The target is a DUF5615 domain-containing protein from Ignavibacteriota.

Target sequence: MTIKYLFDVGVSRIAELYFREKGFDIRSVREINPALPDSDILNIAVEENRMIVTMDKDFGELVFSSGKNHSGILLLRMDDAGWKEKIKVLSEIFDKHVYELSGNFSVYQNGKLRIKTKPNQ

Starting minibinder sequence: MSDRDRDRSLREYERRVDREVARIIRKILKKLGGGPTPDEILEALDEFAEDNPELFELEDPLDKKKKKKKKR

The predicted pose of the binder on its target:
Amino acid sequence: MTIKYLFDVGVSRIAELYFREKGFDIRSVREINPALPDSDILNIAVEENRMIVTMDKDFGELVFSSGKNHSGILLLRMDDAGWKEKIKVLSEIFDKHVYELSGNFSVYQNGKLRIKTKPNQ
Amino acid sequence: MSDRDRDRSLREYERRVDREVARIIRKILKKLGGGPTPDEILEALDEFAEDNPELFELEDPLDKKKKKKKKR
């Protein structure tokens, strides 16, 4: 079964288009409603079993406080990265690590992917 | 032209640009086949972007809004 994604607005228009053409199942906050509050984005992702890809650090606090059982959050901390670098990084992550990210809050920063597995709760 | 008409026109233009970029990506993927690393695909796409900057340099007020909201 293929992982499904929800891309937040700030990730990259070009990356959304690229991965869709590669056959990924991606919904785009930009296309749904670019002004969606983060809580609504989380609700869509939980309801549709989509991994969120975002550059917004505030999702960590929101997810933790909500207690919702999500399908994964991938936070990209890649200041000033263009679409080429984002696609390179996401391609590697999706190819090698995506099933490790499922259900977890993960952060990519400074060339390293860190996966915060939940305690057994 | 009203603000609503301008917004609708901008969204329609953006969707047309998105479709054109998607078409070019698909064309590159078909030409290079399955198996090339992202580097080869991205180099080909970057060459296209250099020749067609208007398709890749869309102003994105939504990105600016998200940055403003998220970076404060």

All structures and binding outcomes described here are computed predictions, not measurements.

Problem: What does Pro38→Val, in the binder's second helix, do to the starting design?

Solution: The mutant is predicted to bind better and becomes the incumbent, the design on which the next mutant is built. Proline only grazes target Tyr18 and Ser91, whereas valine rests against target Lys88, and the binder shifts. The branched hydrocarbon may suit the nonpolar stem of that lysine.

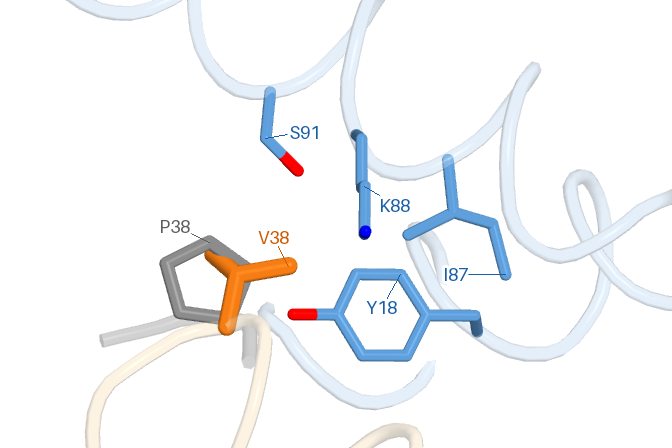
Pro38→Val, with the old side chain in gray, the new one in orange, and target Tyr18, Ile87, Lys88 and Ser91 in blue. Each close-up shows one of several predicted models, with close polar atoms joined by dashes; the text counts only contacts that most of the models share.

Problem: How does Leu29→Met, in the first helix, compare with the incumbent?

Solution: Predicted affinity is about the same, so Leu29 stays. Leucine lies against target Glu21 and Lys22. The longer, more flexible methionine keeps these neighbors and also reaches target Tyr18, with no evident benefit.

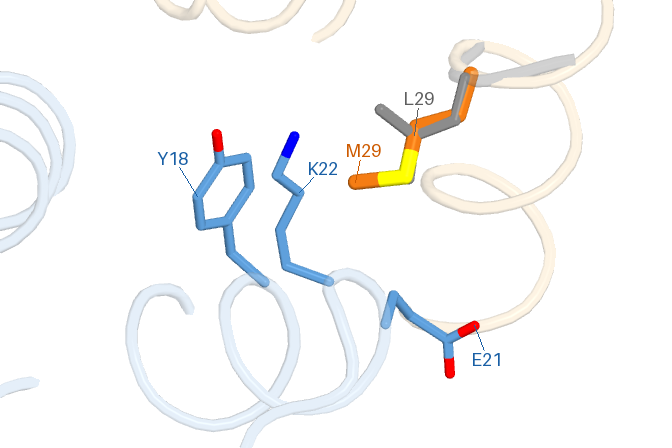
Leu29→Met beside target Tyr18, Glu21 and Lys22.

Problem: What follows from Leu42→Met/Phe56→His/Glu57→Asp, spanning the second helix and the loop after it?

Solution: The calculation strongly disfavors this mutant, and it is dropped. In the incumbent, Leu42 nestles among target Trp83, Lys84, Ile87 and Lys88, Phe56 covers target Ile14 and Trp83, and Glu57 has no lasting partner. The mutant cannot be placed reliably. Polar histidine may suit the hydrophobic patch poorly, but its effect is not isolated.

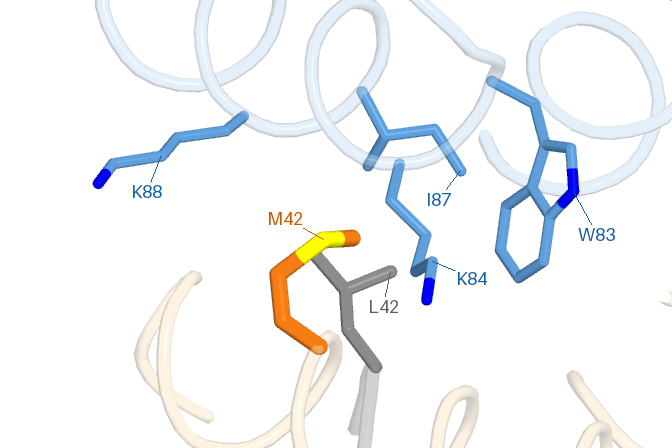
Leu42→Met with target Trp83, Lys84, Ile87 and Lys88.

Problem: Ile25→Leu/Val38→Ile/Glu59→Tyr alters both helices and the loop. How does it fare?

Solution: Predicted affinity falls sharply, and the incumbent stands. Binder Ile25 had fitted against target Leu17, Tyr18 and Glu21, and Val38 against target Lys88. Glu59 had hydrogen-bonded to target Ser12 and the backbone of Arg13 and Ile14, a role that probably suits a carboxylate better than a bulky ring. With no trustworthy arrangement for the mutant, the cause remains open.

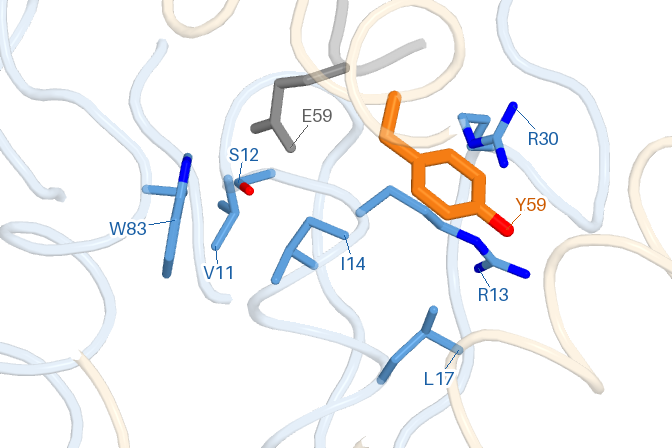
Glu59→Tyr near target Ser12, Arg13 and Ile14.

Problem: What is the effect of the loop substitutions Leu55→Asp/Glu59→Asp/Lys69→Asn?

Solution: The mutant is predicted to bind far worse and is discarded. Position 55 loses its backbone hydrogen bond to target Arg13. The shorter Asp59 gives up glutamate's hydrogen bonds and merely brushes target Trp83, while position 69 remains unengaged. As the binder moves, its Asp18 parts from target Arg30 and its Phe56 from target Ile14. New contacts through binder Glu57 and Leu58 apparently fail to compensate.

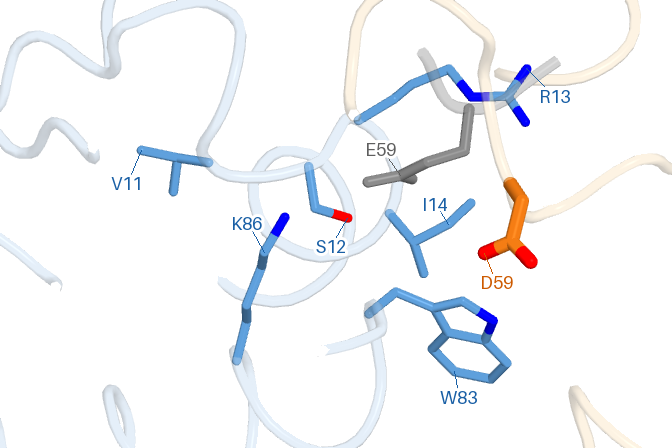
Glu59→Asp with target Ser12, Arg13, Ile14 and Trp83.

Problem: Does Ala49→Glu, in the second helix, change the prediction?

Solution: It is expected to hurt, so Ala49 is kept. Alanine just skims target Trp83, while glutamate presses against it. The added contact probably costs more than it returns, because it brings a charge beside a largely nonpolar ring.

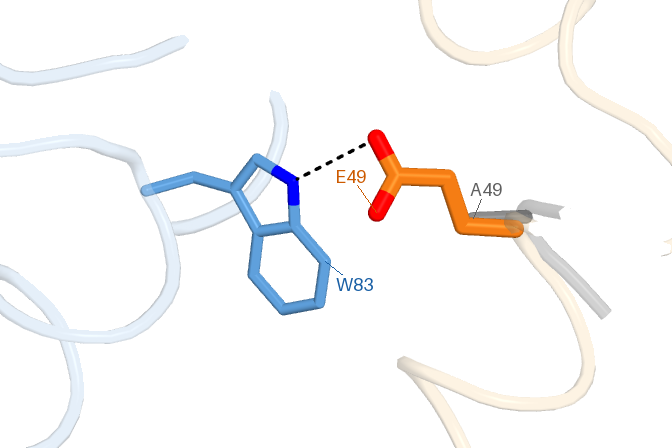
Ala49→Glu next to target Trp83.

Problem: What about Lys66→Ala, in the binder's lysine-rich tail?

Solution: The calculation shows no real preference, and the incumbent remains. Neither residue holds a steady contact with the target, which may explain why the charge is dispensable.

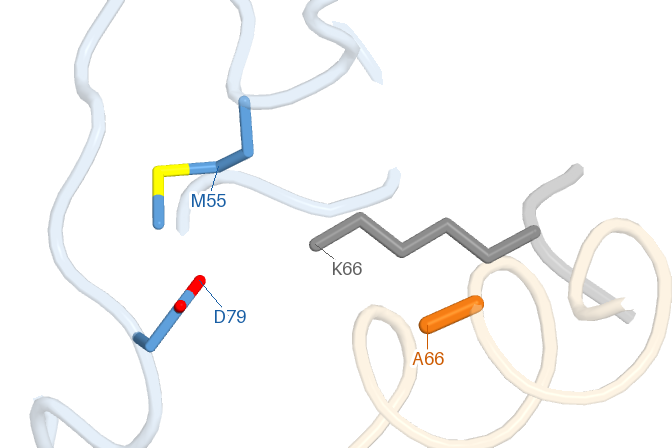
Lys66→Ala with target Met55 and Asp79.

Problem: How does the binder respond to Asp18→Tyr in its first helix?

Solution: Predicted affinity drops steeply, and Asp18 is retained. The aspartate touches target Leu17 and forms salt bridges with target Arg13 and Arg30, despite the like charge of target Glu31 nearby. With tyrosine, no dependable binding position emerges. Lost charge pairing is a likely reason, though the larger ring could also crowd the site.

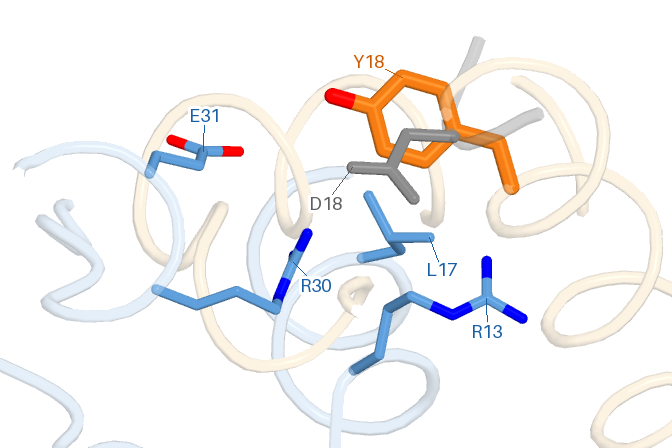
Asp18→Tyr, laid onto the earlier design's pose, with target Arg13, Leu17, Arg30 and Glu31.

Problem: Where does Leu45→Phe/Leu55→Asn/Asp63→Tyr, in the second helix, loop and tail, stand against the incumbent?

Solution: It is heavily disfavored by the calculation and set aside. Beforehand, binder Leu45 leans on target Trp83, the Leu55 backbone bonds to target Arg13, and Asp63 has no regular partner. The mutant's placement is too uncertain to read. Phenylalanine might be too large beside the tryptophan, but any of the substitutions could be responsible.

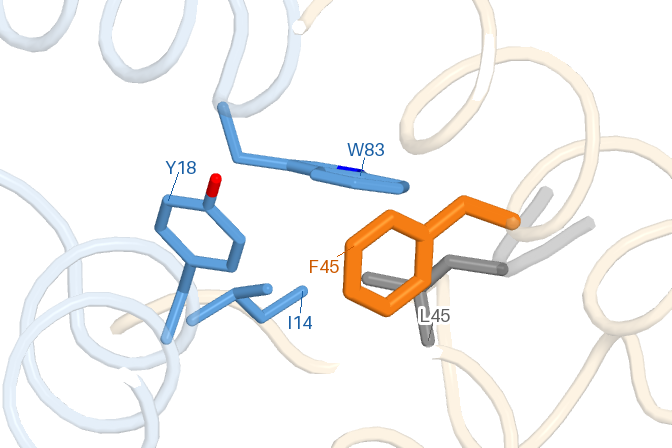
Leu45→Phe with target Ile14, Tyr18 and Trp83.

Problem: What happens when Asp46→Glu lengthens an acidic side chain in the second helix?

Solution: Predicted binding is essentially unchanged, and Asp46 stays. Although the binder shifts, either acid lies along target Lys84 and forms a salt bridge with it. The pairing seems to tolerate both lengths.

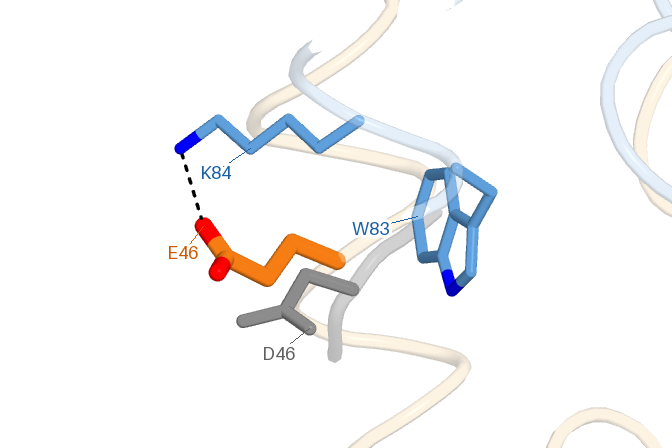
Asp46→Glu beside target Trp83 and Lys84.

Problem: How does Val38→Gly/Asp63→Pro/Lys65→Glu, in the second helix and tail, turn out?

Solution: The mutant is predicted to bind worse and is not kept. Glycine loses valine's contact with target Lys88, reversing the charge at 65 removes a salt bridge to target Asp8, and position 63 stays free. In the shifted complex, binder Leu42 gains target Tyr18, but binder Asp39 and Leu55 let go of target Lys88 and Arg13, respectively. These losses may add up.

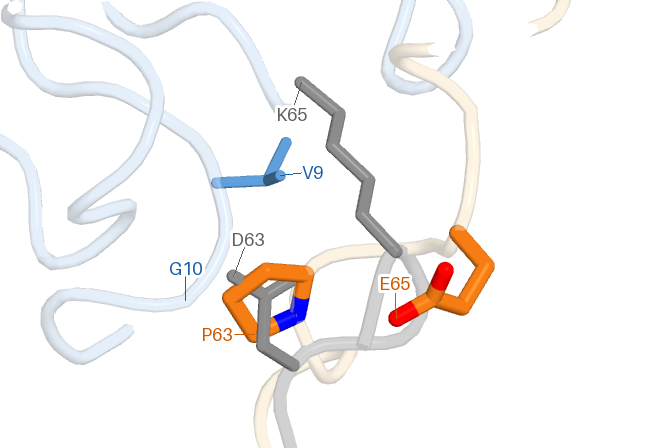
Lys65→Glu and Asp63→Pro near target Val9 and Gly10, with the old binder laid onto the new pose.

Problem: What does Lys65→His do alone in the tail?

Solution: Predicted affinity holds roughly level, leaving the incumbent in place. The salt bridge to target Asp8 gives way to a glancing touch on target Asp56 as the binder moves. That bridge therefore appears inessential.

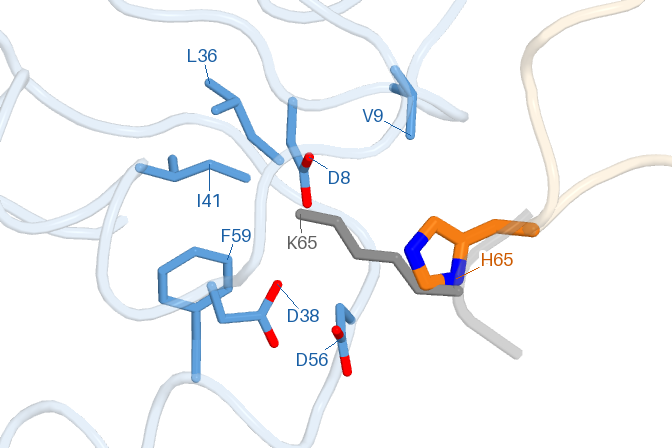
Lys65→His with target Asp8, Val9 and Asp56.

Problem: What comes of Asp39→Ala/Phe56→Ile/Lys64→Arg, in the second helix, loop and tail?

Solution: The combination is expected to hurt greatly and is rejected. Alanine cannot keep Asp39's salt bridge to target Lys88. Ile56 still meets target Ile14 but misses Trp83, and Arg64 lacks the lysine's contact with target Val9. Each substitution gives something up, so none can be singled out.

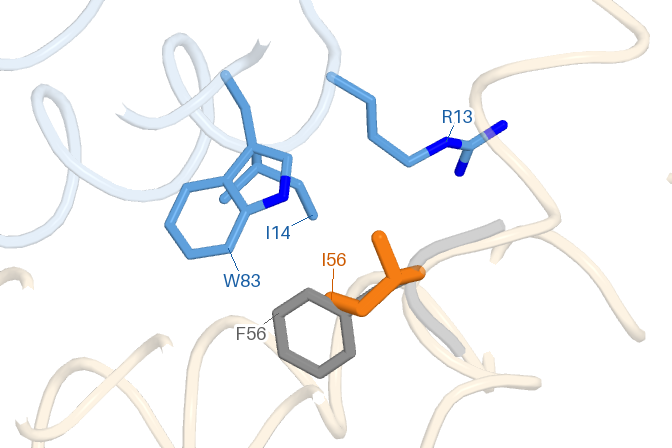
Phe56→Ile with target Arg13, Ile14 and Trp83.

Problem: How does Asp7→Ile/Leu10→Phe/Asn52→Gln, in the first helix and loop, compare?

Solution: It is favored by the calculation and becomes the incumbent, with all three substitutions carried forward. None of these positions steadily touches the target before or after, so their own contacts do not explain the gain. The binder does shift, and its Glu14 acquires a salt bridge to target Arg30, suggesting an indirect effect.

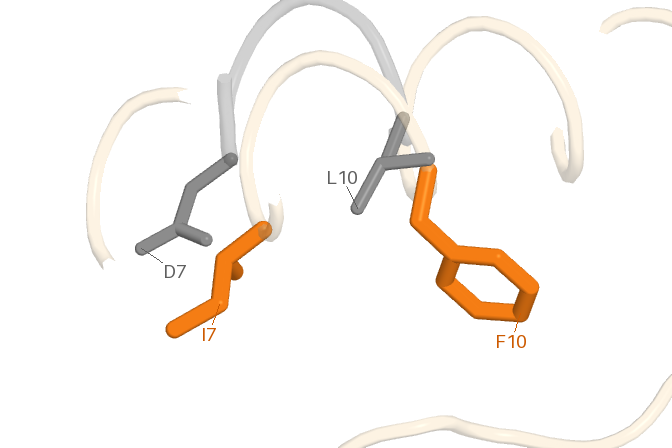
Asp7→Ile and Leu10→Phe, with no target residue close enough to be drawn.

Problem: What is the result of Ile25→Met/Leu45→Val/Lys64→Trp, across both helices and the tail?

Solution: Predicted affinity falls, and the mutant is left behind. Position 25 still meets target Leu17, Tyr18 and Glu21, and position 45 still meets target Trp83. Position 64, unengaged in this incumbent, now reaches target Pro34 and Ala35. The binder shifts, its Arg11 bonding to the backbone of target Glu31 while its Ile41 leaves target Tyr18. A poorer hydrophobic fit may outweigh the additions.

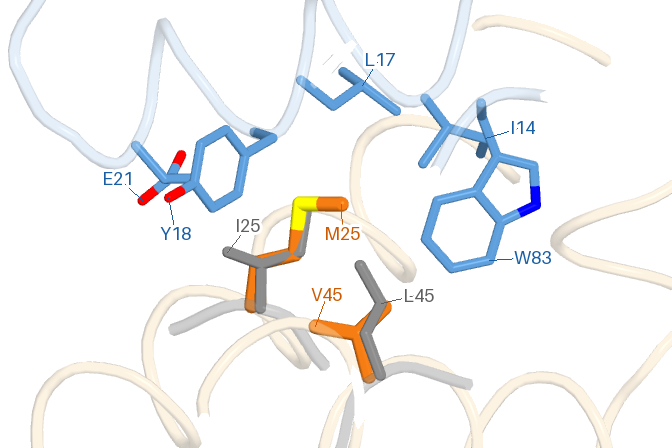
Ile25→Met and Leu45→Val with target Ile14, Leu17, Tyr18, Glu21 and Trp83.

Problem: How does Glu14→Asn, in the first helix, fare?

Solution: The calculation disfavors it, so Glu14 stays. Glutamate lies against target Arg30 and pairs with its charge, whereas the shorter, neutral asparagine makes no persistent contact. This supports the inference that the salt bridge contributes.

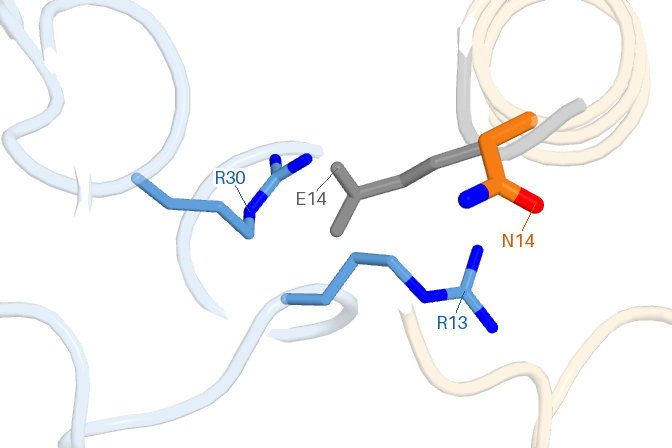
Glu14→Asn near target Arg13 and Arg30.

Problem: What does the loop substitution Phe56→Ile do by itself?

Solution: The mutant is predicted to bind worse, and Phe56 is retained. Here isoleucine keeps both target Ile14 and Trp83 as neighbors and adds a backbone hydrogen bond to target Arg13. The contacts alone do not explain the decline, but a broad aromatic face may cover this patch better than a branched chain.

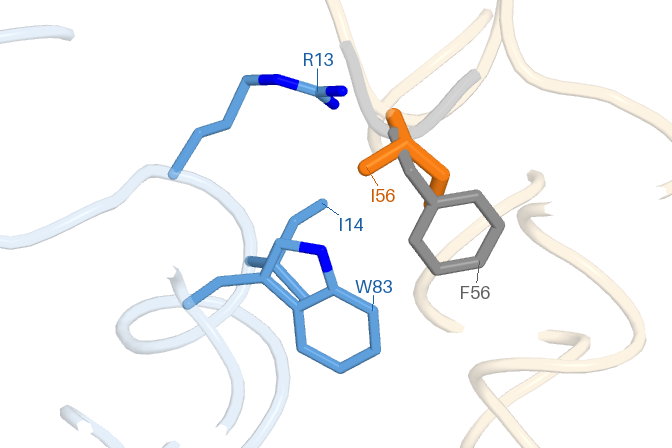
Phe56→Ile beside target Arg13, Ile14 and Trp83.

Problem: What follows from Lys69→Leu in the tail?

Solution: Predicted binding is much the same, and the incumbent is kept. The binder shifts, but neither side chain settles on the target, so this position probably contributes little.

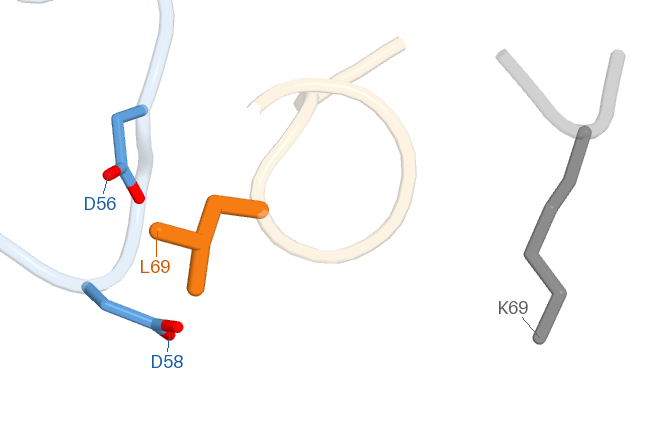
Lys69→Leu with target Asp56 and Asp58, the old binder laid onto the new pose.

The best design overall carries Asp7→Ile/Leu10→Phe/Pro38→Val/Asn52→Gln. It is predicted to bind far better than the start, with a confidently modelled interface.

Final sequence: MSDRDRIRSFREYERRVDREVARIIRKILKKLGGGPTVDEILEALDEFAEDQPELFELEDPLDKKKKKKKKR

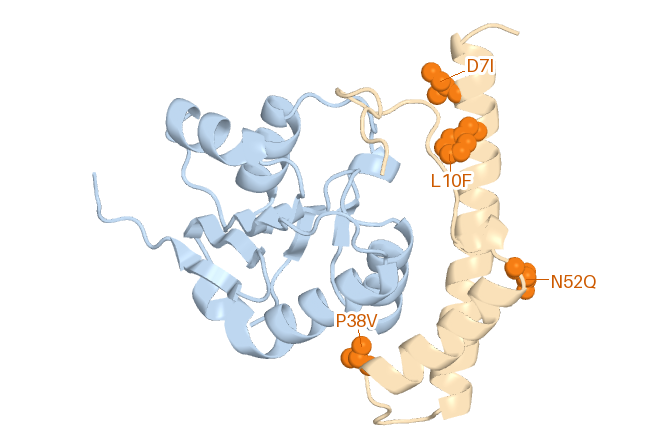
The final complex, with the target in pale blue, the binder in pale orange and side chains that differ from the start as orange spheres.

The predictions favor a binder that covers this target's hydrophobic surface with well-fitted nonpolar side chains. Binder Val21, Ile25 and Ile41 serve the patch at target Leu17 and Tyr18, while binder Leu42, Leu45, Ala49 and Phe56 surround target Trp83. Single substitutions support an aromatic ring at 56, a small uncharged residue at 49, and valine over proline at 38. Position 29 accepts leucine or methionine.

Around that core, the predictions favor complementary charges, most clearly binder Asp18 facing target Arg13 and Arg30, and binder Glu14 facing Arg30. Binder Asp39 pairs with target Lys88, either acid at 46 with target Lys84, and binder Arg26 with target Glu21.

The calculations argue against replacing the acids at 14 and 18 with neutral residues, placing glutamate against target Trp83, or changing several interface residues at once, even conservatively. Single changes to the tail lysines at 65, 66 and 69 make little predicted difference.